Recognition of a bacterial ChrR cupin-like domain protein by a nanobody

The target, a bacterial ChrR cupin-like domain protein: MTSQKEHKEFHSVDMDDEGWHSPPGYPLEIEQKILAGSLDENHMTGNRTRLLRFKPGAYTTMPFVHDYWEEVYLISGDLVVGGADDAQRASSFSSNTYACRPPGVYHGPFRSETGCLLLEFHYYSGPPAL

The starting binder, a nanobody of 121 residues: QVQLVESGGGVVQPGRSLRLSCAASGFTFTINSMGWYRQAPGKQRELVARIWLELGITNYADSVKGRFTISRDNSKNTMYLQMNSLKPEDTAVYYCAALVRLSPYTPEYHWGQGTQVTVSS

Computed backbone of the complex, before any changes:
């Protein structure tokens, strides 16, 4: 029942349009490209590695929450977190920034003025206890 | 210890309604979400509905959208699933589940014993 990643050696990632799509619940200016794997959220299984790309000026309005683990590395660009109701409560980040989020942690909303590129890992830790 | 107790299951005719209840009790814990999952014979357990408690964000399986509604008592220790327009394919054992943080770094799902829902003419 687990989604398993395929073995992939070093290869170039096509950054131009093929494989880039907005994930459900994201604005069109934010796109993902799946590098490996998949999640099955209905069955709480799997793991996924993706790139997430914000176009300049892209933003979200609501926080995110999910039941899988998420690790995020900001490869390039800028990312502003929070500050929806008070700009002075926003936190700004740039390249070489990392987050690790357990299930149930609210995060966001997000904005990027210049655009940004994130590497993300999503996974469920083992089968549910029954 | 976190304990989840389901009630409200039963046998009903297609097109009828049932309301499931889940009472949560336990020790010191933070509940991040509560939800209902179901398992039909020979199938994997699947999400039916979930509510994230802090902001009230809800998630529903596509197969139940518009028919089922998850809600929570003002006491916040009881969760409900209103199941309208029931179909034979809704037949399953329904489990209450809670994502519980007993430590700031290790949230875990806790499950009830399940309650049977059978939809047949």
């Amino acid at each position: 029942m687990t989604s398993q990643k395929e073995h992939k050696e070093f290869h170039s990632v096509d950054m131009d349009d093929e494989g880039w799509h907005s994930p459900p619940g994201y604005p069109l200016e934010i796109e993902q490209k799946i590098l490996a794997g998949s999640l099955d959220e209905n069955h709480m299984t799997g793991n996924r590695t993706r790139l997430l790309r914000f176009k300049p000026g892209a933003y979200t309005t609501m926080p995110f929450v999910h039941d899988y683990w998420e690790e995020v590395y900001l490869i390039s660009g800028d990312l502003v977190v929070g500050g929806a109701d008070d700009a002075q409560r926003a936190s700004s980040f740039s390249s070489n920034t990392y987050a690790c989020r357990p299930p149930g942690v609210y995060h966001g909303p997000f904005r990027s003025e210049t655009g940004c590129l994130l590497l993300e890992f999503h996974y469920y830790s083992g089968p549910p206890a029954l | 210890q976190v304990q989840l107790v389901e009630s409200g299951g039963g046998v009903v005719q297609p097109g009828r309604s049932l309301r499931l209840s889940c009472a949560a009790s336990g020790f010191t814990f933070t509940i991040n979400s509560m939800g209902w999952y179901r398992q039909a014979p020979g199938k994997q357990r699947e999400l039916v509905a979930r509510i994230w408690l802090e902001l009230g964000i809800t998630n529903y399986a596509d197969s139940v959208k518009g028919r089922f509604t998850i809600s929570r008592d003002n006491s916040k220790n009881t969760m409900y699933l209103q199941m309208n327009s029931l179909k034979p394919e809704d037949t399953a054992v329904y489990y209450c589940a809670a994502l519980v943080r007993l430590s700031p770094y290790t949230p875990e799902y806790h499950w009830g014993q399940g309650t049977q829902v059978t939809v047949s003419s």

All structures and binding effects described here are computed, not measured. Residues are numbered sequentially along each chain, without an antibody numbering scheme.

The site is made of target loops. The binder's CDR2 lies against target Pro63, Val65 through Asp67, Gly104 and Tyr106, while CDR1 also reaches Gly104. CDR3 meets target Met44, Asp67, Pro102 and Pro103, and the framework touches target Asn42 through Met44 and Pro128 through Leu130. Each variant is made from, and compared with, the working design, meaning the best so far.

The first variant changes binder tryptophan 52 to phenylalanine. The tryptophan, in CDR2, rests on target Val65, His66, Asp67 and Gly104. The resulting complex is predicted to be looser than the starting one. Phenylalanine keeps those partners and adds a backbone hydrogen bond to target Tyr106, but binder Asn32 and Tyr109 lose some packing. The smaller ring may support the surrounding interface less well.

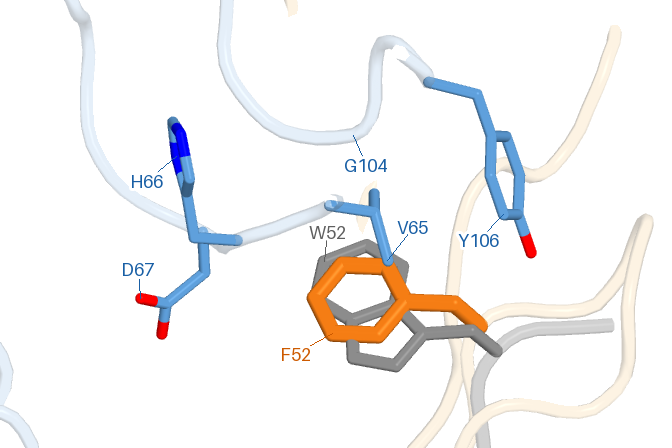
Tryptophan 52 to phenylalanine beside target Val65, His66, Asp67, Gly104 and Tyr106, with the old side chain gray, the new one orange and target residues blue. Each close-up shows one of several predicted models, with close polar atoms joined by dashes; some don't hold up in repeat predictions, and the text doesn't count them.

Tyrosine 105 to leucine replaces a CDR3 ring that only grazes target Trp69 and Pro102. This variant shows essentially no change in computed affinity and is not kept. Leucine brushes Pro102 alone, suggesting that the ring contributes little here.

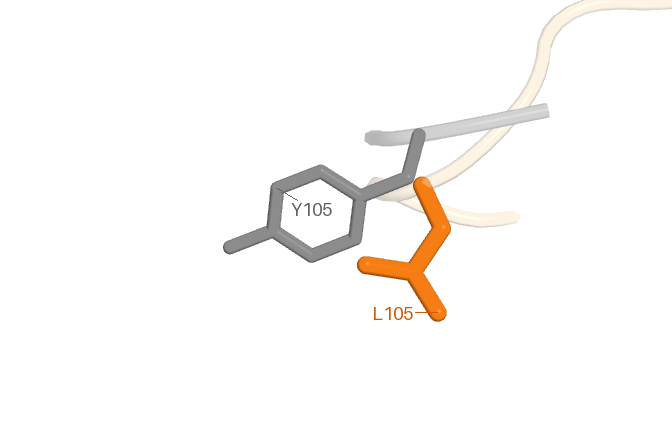
Tyrosine 105 to leucine, with no target residue near enough to draw.

In CDR2, leucine 53 to isoleucine alters a side chain in glancing contact with target Tyr106. The target is expected to find this binder a much unchanged partner, and the working design stands. Isoleucine makes the same faint contact, so the branching of the side chain seems unimportant.

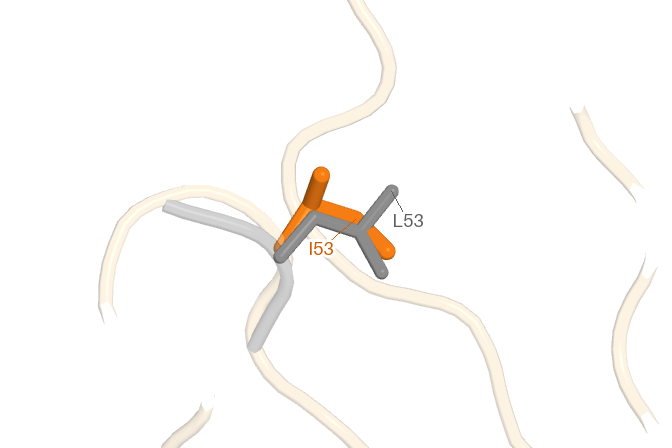
Leucine 53 to isoleucine, with no target residue within drawing range.

Tyrosine 109 to alanine removes a CDR3 ring that lies against target Met44 and Asp67 and hydrogen-bonds to the latter. The prediction makes this binder worse at holding the target. Alanine has no lasting contact, and binder Trp111 loses its hydrogen bond to the backbone of target Ala129. A methyl group is probably too short to span the gap.

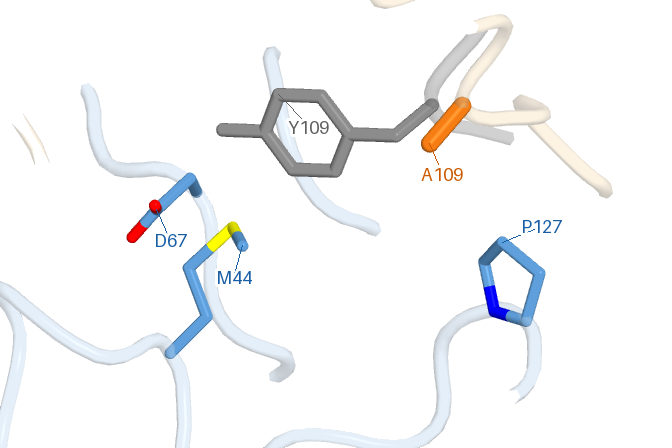
Tyrosine 109 to alanine, with target Met44, Asp67 and Pro127.

The next variant pairs leucine 53 to isoleucine with arginine 101 to methionine. The leucine skims target Tyr106, and the arginine, in CDR3, has no steady partner. The pair is predicted to be favorable for binding, and both replacements enter the working design. Isoleucine still skims Tyr106, while methionine lightly touches target Pro103, Gly104 and Val105. Binder Tyr109 gains packing against target Pro128 but loses its hydrogen bond to Asp67, and binder Asn32 and Leu55 each lose an interaction. Since the isoleucine alone is neutral, position 101 is the likelier cause, perhaps because an uncharged chain better suits this nonpolar stretch.

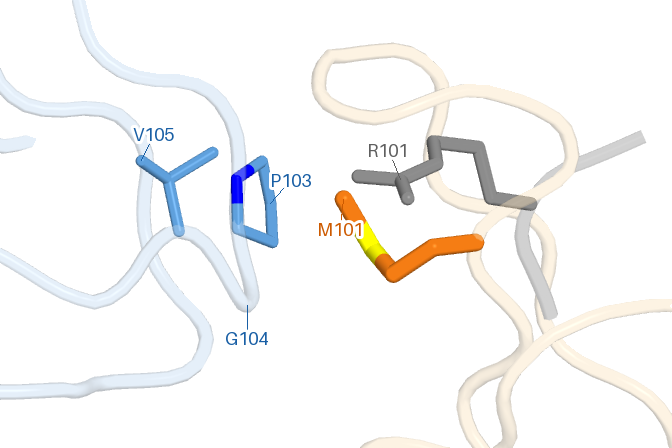
Arginine 101 to methionine, with target Pro103, Gly104 and Val105.

Methionine 101 to alanine and tyrosine 105 to threonine shorten two CDR3 residues that between them brush target Pro102 through Val105. The modelled complex is about as tight as with the working design, and neither is adopted. Neither new residue holds a contact, although binder Tyr109 regains its bond to target Asp67. The earlier gain may thus owe more to removing arginine than to adding methionine.

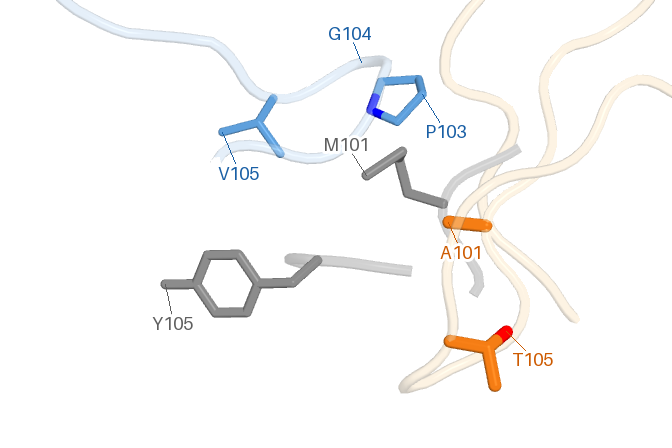
Methionine 101 to alanine and tyrosine 105 to threonine, with target Pro103, Gly104 and Val105.

Glutamate 54 to proline comes with proline 107 to tyrosine. The CDR2 glutamate meets target Tyr106 through packing and a backbone hydrogen bond, and the CDR3 proline sits against target Pro102 and Pro103. The computed result is a loss in affinity. Both new residues keep the packing, but position 54 loses its hydrogen bond as its neighbors gain their own. Adding one proline and removing another may disturb either loop, and the effects cannot be separated.

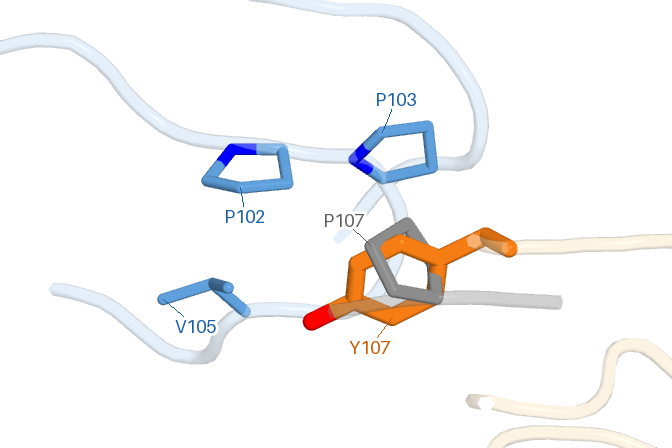
Proline 107 to tyrosine, with target Pro102, Pro103 and Val105.

Isoleucine 57 to tyrosine enlarges a CDR2 residue that just reaches target Val65. The target is predicted to find this binder a tighter partner, and it becomes the working design. The tyrosine lies against target Pro63 and Val65 and hydrogen-bonds to the Pro63 backbone. Its ring apparently covers nonpolar surface beyond the reach of isoleucine, while bringing a polar group to the main chain.

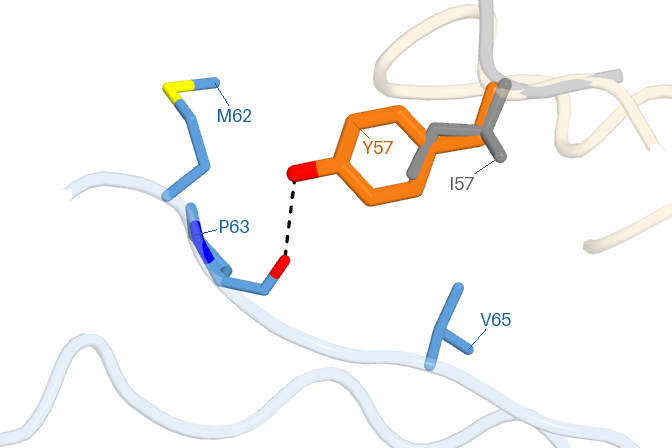
Isoleucine 57 to tyrosine, with target Met62, Pro63 and Val65.

Glutamate 54 to leucine removes the charge from a binder residue that packs and bonds with target Tyr106. According to the prediction, the binder holds the target no better or worse, so glutamate stays. Leucine preserves both interactions, as is reasonable for a hydrogen bond made by the backbone.

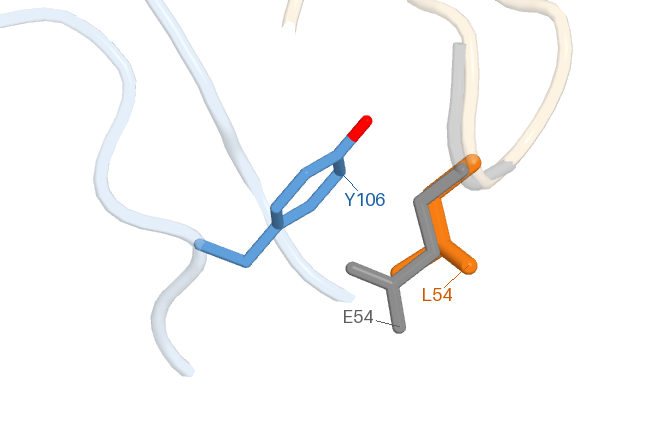
Glutamate 54 to leucine, with target Tyr106.

Proline 107 to alanine removes the CDR3 ring that rests on target Pro102 and Pro103. The replacement is computed to be unfavorable for binding. Alanine reaches only Pro103, and contacts gained by binder Asn32 and Tyr109 evidently do not compensate. Proline probably supplies both a matching nonpolar surface and a stiffer loop.

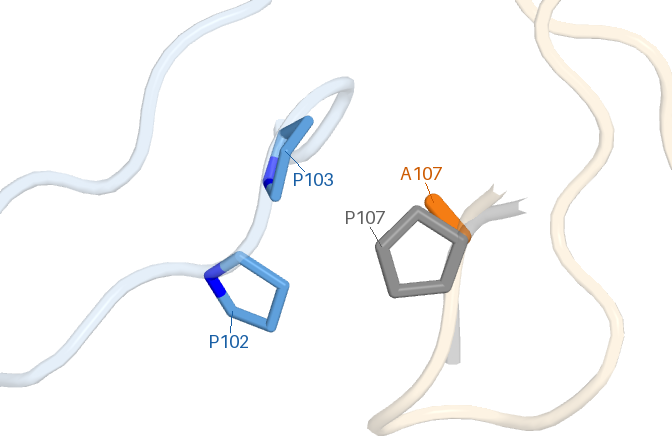
Proline 107 to alanine, with target Pro102 and Pro103.

Tryptophan 52 to threonine puts a small polar residue where the binder's indole covers target Val65, His66, Asp67 and Gly104. The complex is predicted to be far looser than with the working design. The binder cannot be placed reliably, so no new contacts can be described. Taken with the phenylalanine variant, this suggests that the broad indole anchors the interface.

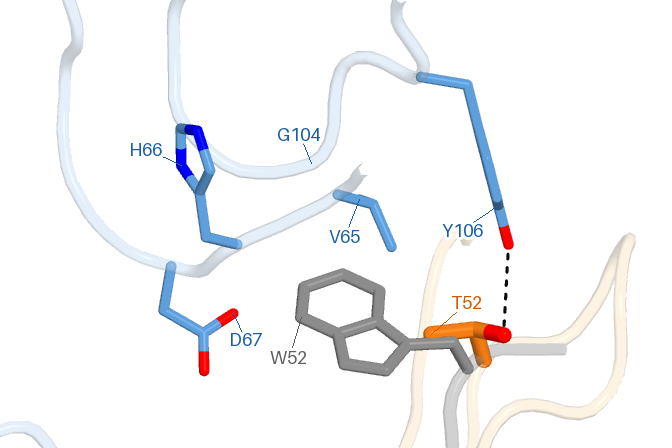
Tryptophan 52 to threonine, with target Val65, His66, Asp67, Gly104 and Tyr106.

Arginine 50 to lysine changes the CDR2 residue that leans on target Asp67 and forms a salt bridge with it. The variant shows a gain in predicted affinity and is carried forward. Lysine keeps the salt bridge without the packing, and binder Tyr109 recovers its hydrogen bond to Asp67. The slimmer cation may leave room for both residues to engage the carboxylate.

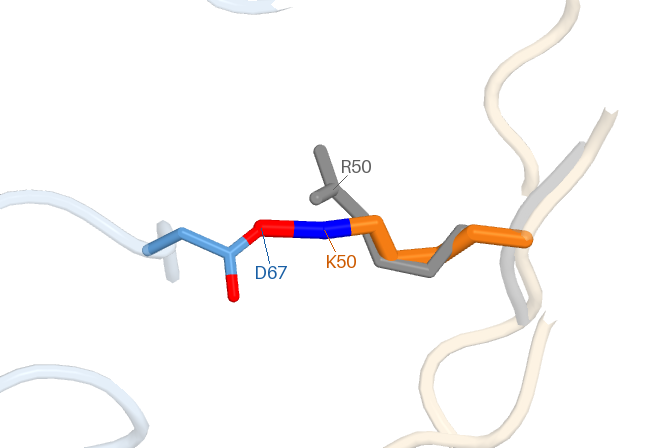
Arginine 50 to lysine, with target Asp67.

Tyrosine 105 to phenylalanine is combined with tyrosine 109 to asparagine. In the working design, the former tyrosine now rests on target Val105, and the latter packs and bonds with target Asp67. The target is expected to find this binder a looser partner. Neither new residue keeps a steady contact. Loss of reach at 109 would fit the earlier alanine variant, though position 105 may contribute.

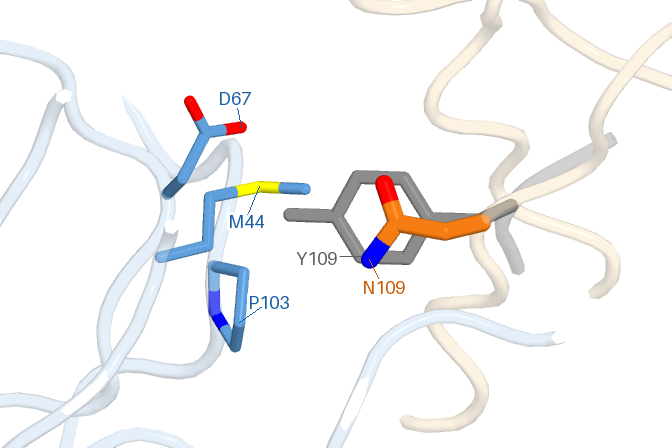
Tyrosine 109 to asparagine, with target Met44, Asp67 and Pro103.

Tyrosine 57 to isoleucine accompanies proline 107 to asparagine. The tyrosine covers target Met62, Pro63 and Val65, bonding to the Pro63 backbone, and the proline meets target Pro102 and Pro103. The prediction makes this binder much worse at holding the target. Those contacts give way to isoleucine packing against target Tyr106 and asparagine hydrogen-bonding to the Pro103 backbone. Earlier single replacements at these positions suggest that both changes carry a cost.

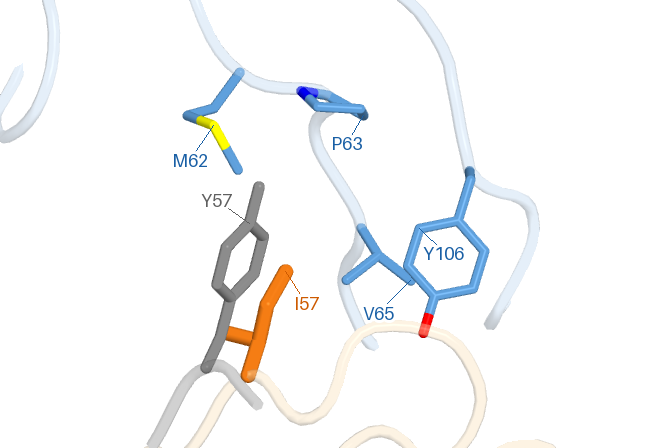
Tyrosine 57 to isoleucine, with target Met62, Pro63, Val65 and Tyr106.

Glutamate 54 to leucine recurs, now in a binder carrying Lys50, with the glutamate still against target Tyr106. It is predicted to be neutral for binding and is not kept. The packing and backbone hydrogen bond again survive, so the charge appears dispensable.

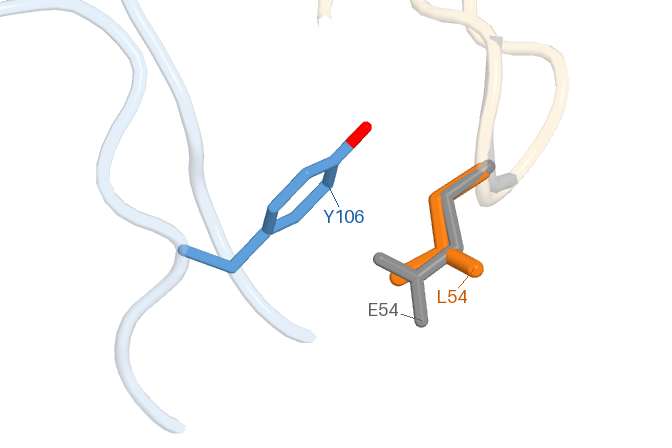
Glutamate 54 to leucine, beside target Tyr106.

Tryptophan 52 to phenylalanine and proline 107 to valine alter, respectively, the contact with target Val65, His66, Asp67 and Gly104 and that with target Pro102 and Pro103. The modelled complex is far looser than with the working design. Phenylalanine keeps the old partners and adds target Tyr106, but valine misses Pro102, and binder Asn32 and Glu54 lose hydrogen bonds. Two poorer fits probably add up, despite some new contacts nearby.

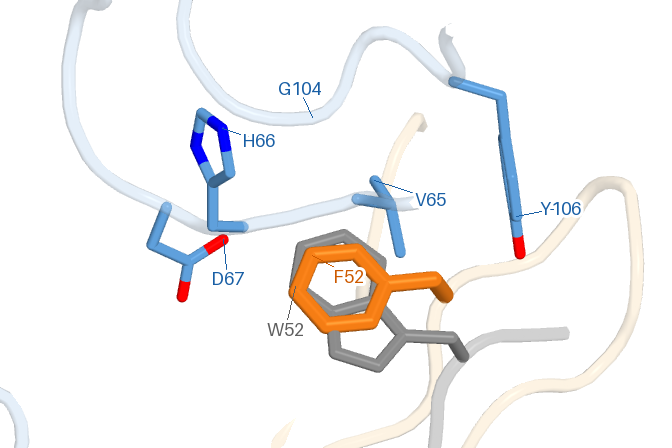
Tryptophan 52 to phenylalanine, with target Val65, His66, Asp67, Gly104 and Tyr106.

Leucine 99 to threonine is paired with tyrosine 109 to arginine, both in CDR3. The leucine touches target Pro103, and the tyrosine packs and bonds with target Asp67. The computed result is a large loss in affinity. Arginine reaches target Met44 and forms a salt bridge with Asp67, but threonine holds no contact, and the framework loses packing against target Pro128 and Leu130. Lost nonpolar contact, a second cation competing with binder Lys50, or both may be responsible.

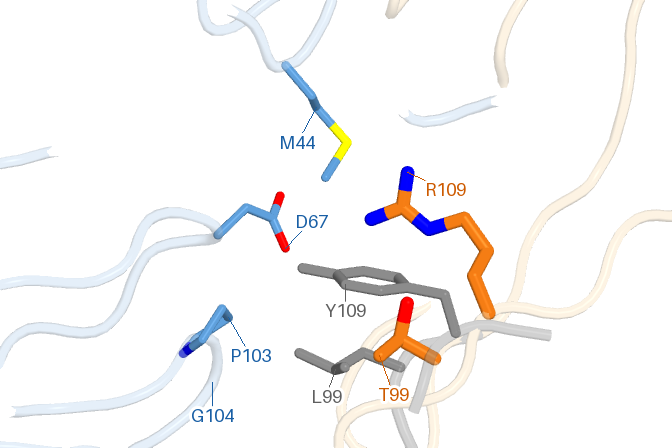
Tyrosine 109 to arginine and leucine 99 to threonine, with target Met44, Asp67, Pro103 and Gly104.

The best design overall carries leucine 53 to isoleucine, arginine 101 to methionine, isoleucine 57 to tyrosine and arginine 50 to lysine. It is predicted to bind far better than the starting nanobody, and its interface is modelled with confidence.

Its sequence: QVQLVESGGGVVQPGRSLRLSCAASGFTFTINSMGWYRQAPGKQRELVAKIWIELGYTNYADSVKGRFTISRDNSKNTMYLQMNSLKPEDTAVYYCAALVMLSPYTPEYHWGQGTQVTVSS

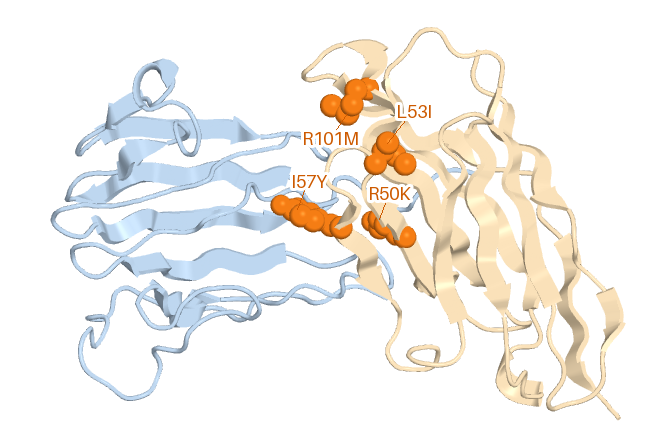
The whole final complex, with the target pale blue, the binder pale orange and side chains that differ from the start as orange spheres.

The predictions favor a binder that lays rings against this target's loops. They prefer tryptophan at 52 over target Val65 through Asp67 and Gly104, tyrosine at 57 for packing and a hydrogen bond at target Pro63, and proline at 107 against target Pro102 and Pro103. Around target Asp67, they favor lysine over arginine at binder position 50, together with tyrosine at 109. An uncharged residue appears preferable at 101, and leucine is the safer choice at 99, although it is never replaced alone. The framework contacts are not tested directly.

Binder positions 53, 54 and 105 tolerate the single replacements tried. The predictions disfavor shrinking the aromatic residues at 52, 57 or 109 and replacing the proline at 107, and they give some reason for caution with proline at 54. In these variants, a new hydrogen bond or salt bridge does not make up for the loss of a well-fitted ring.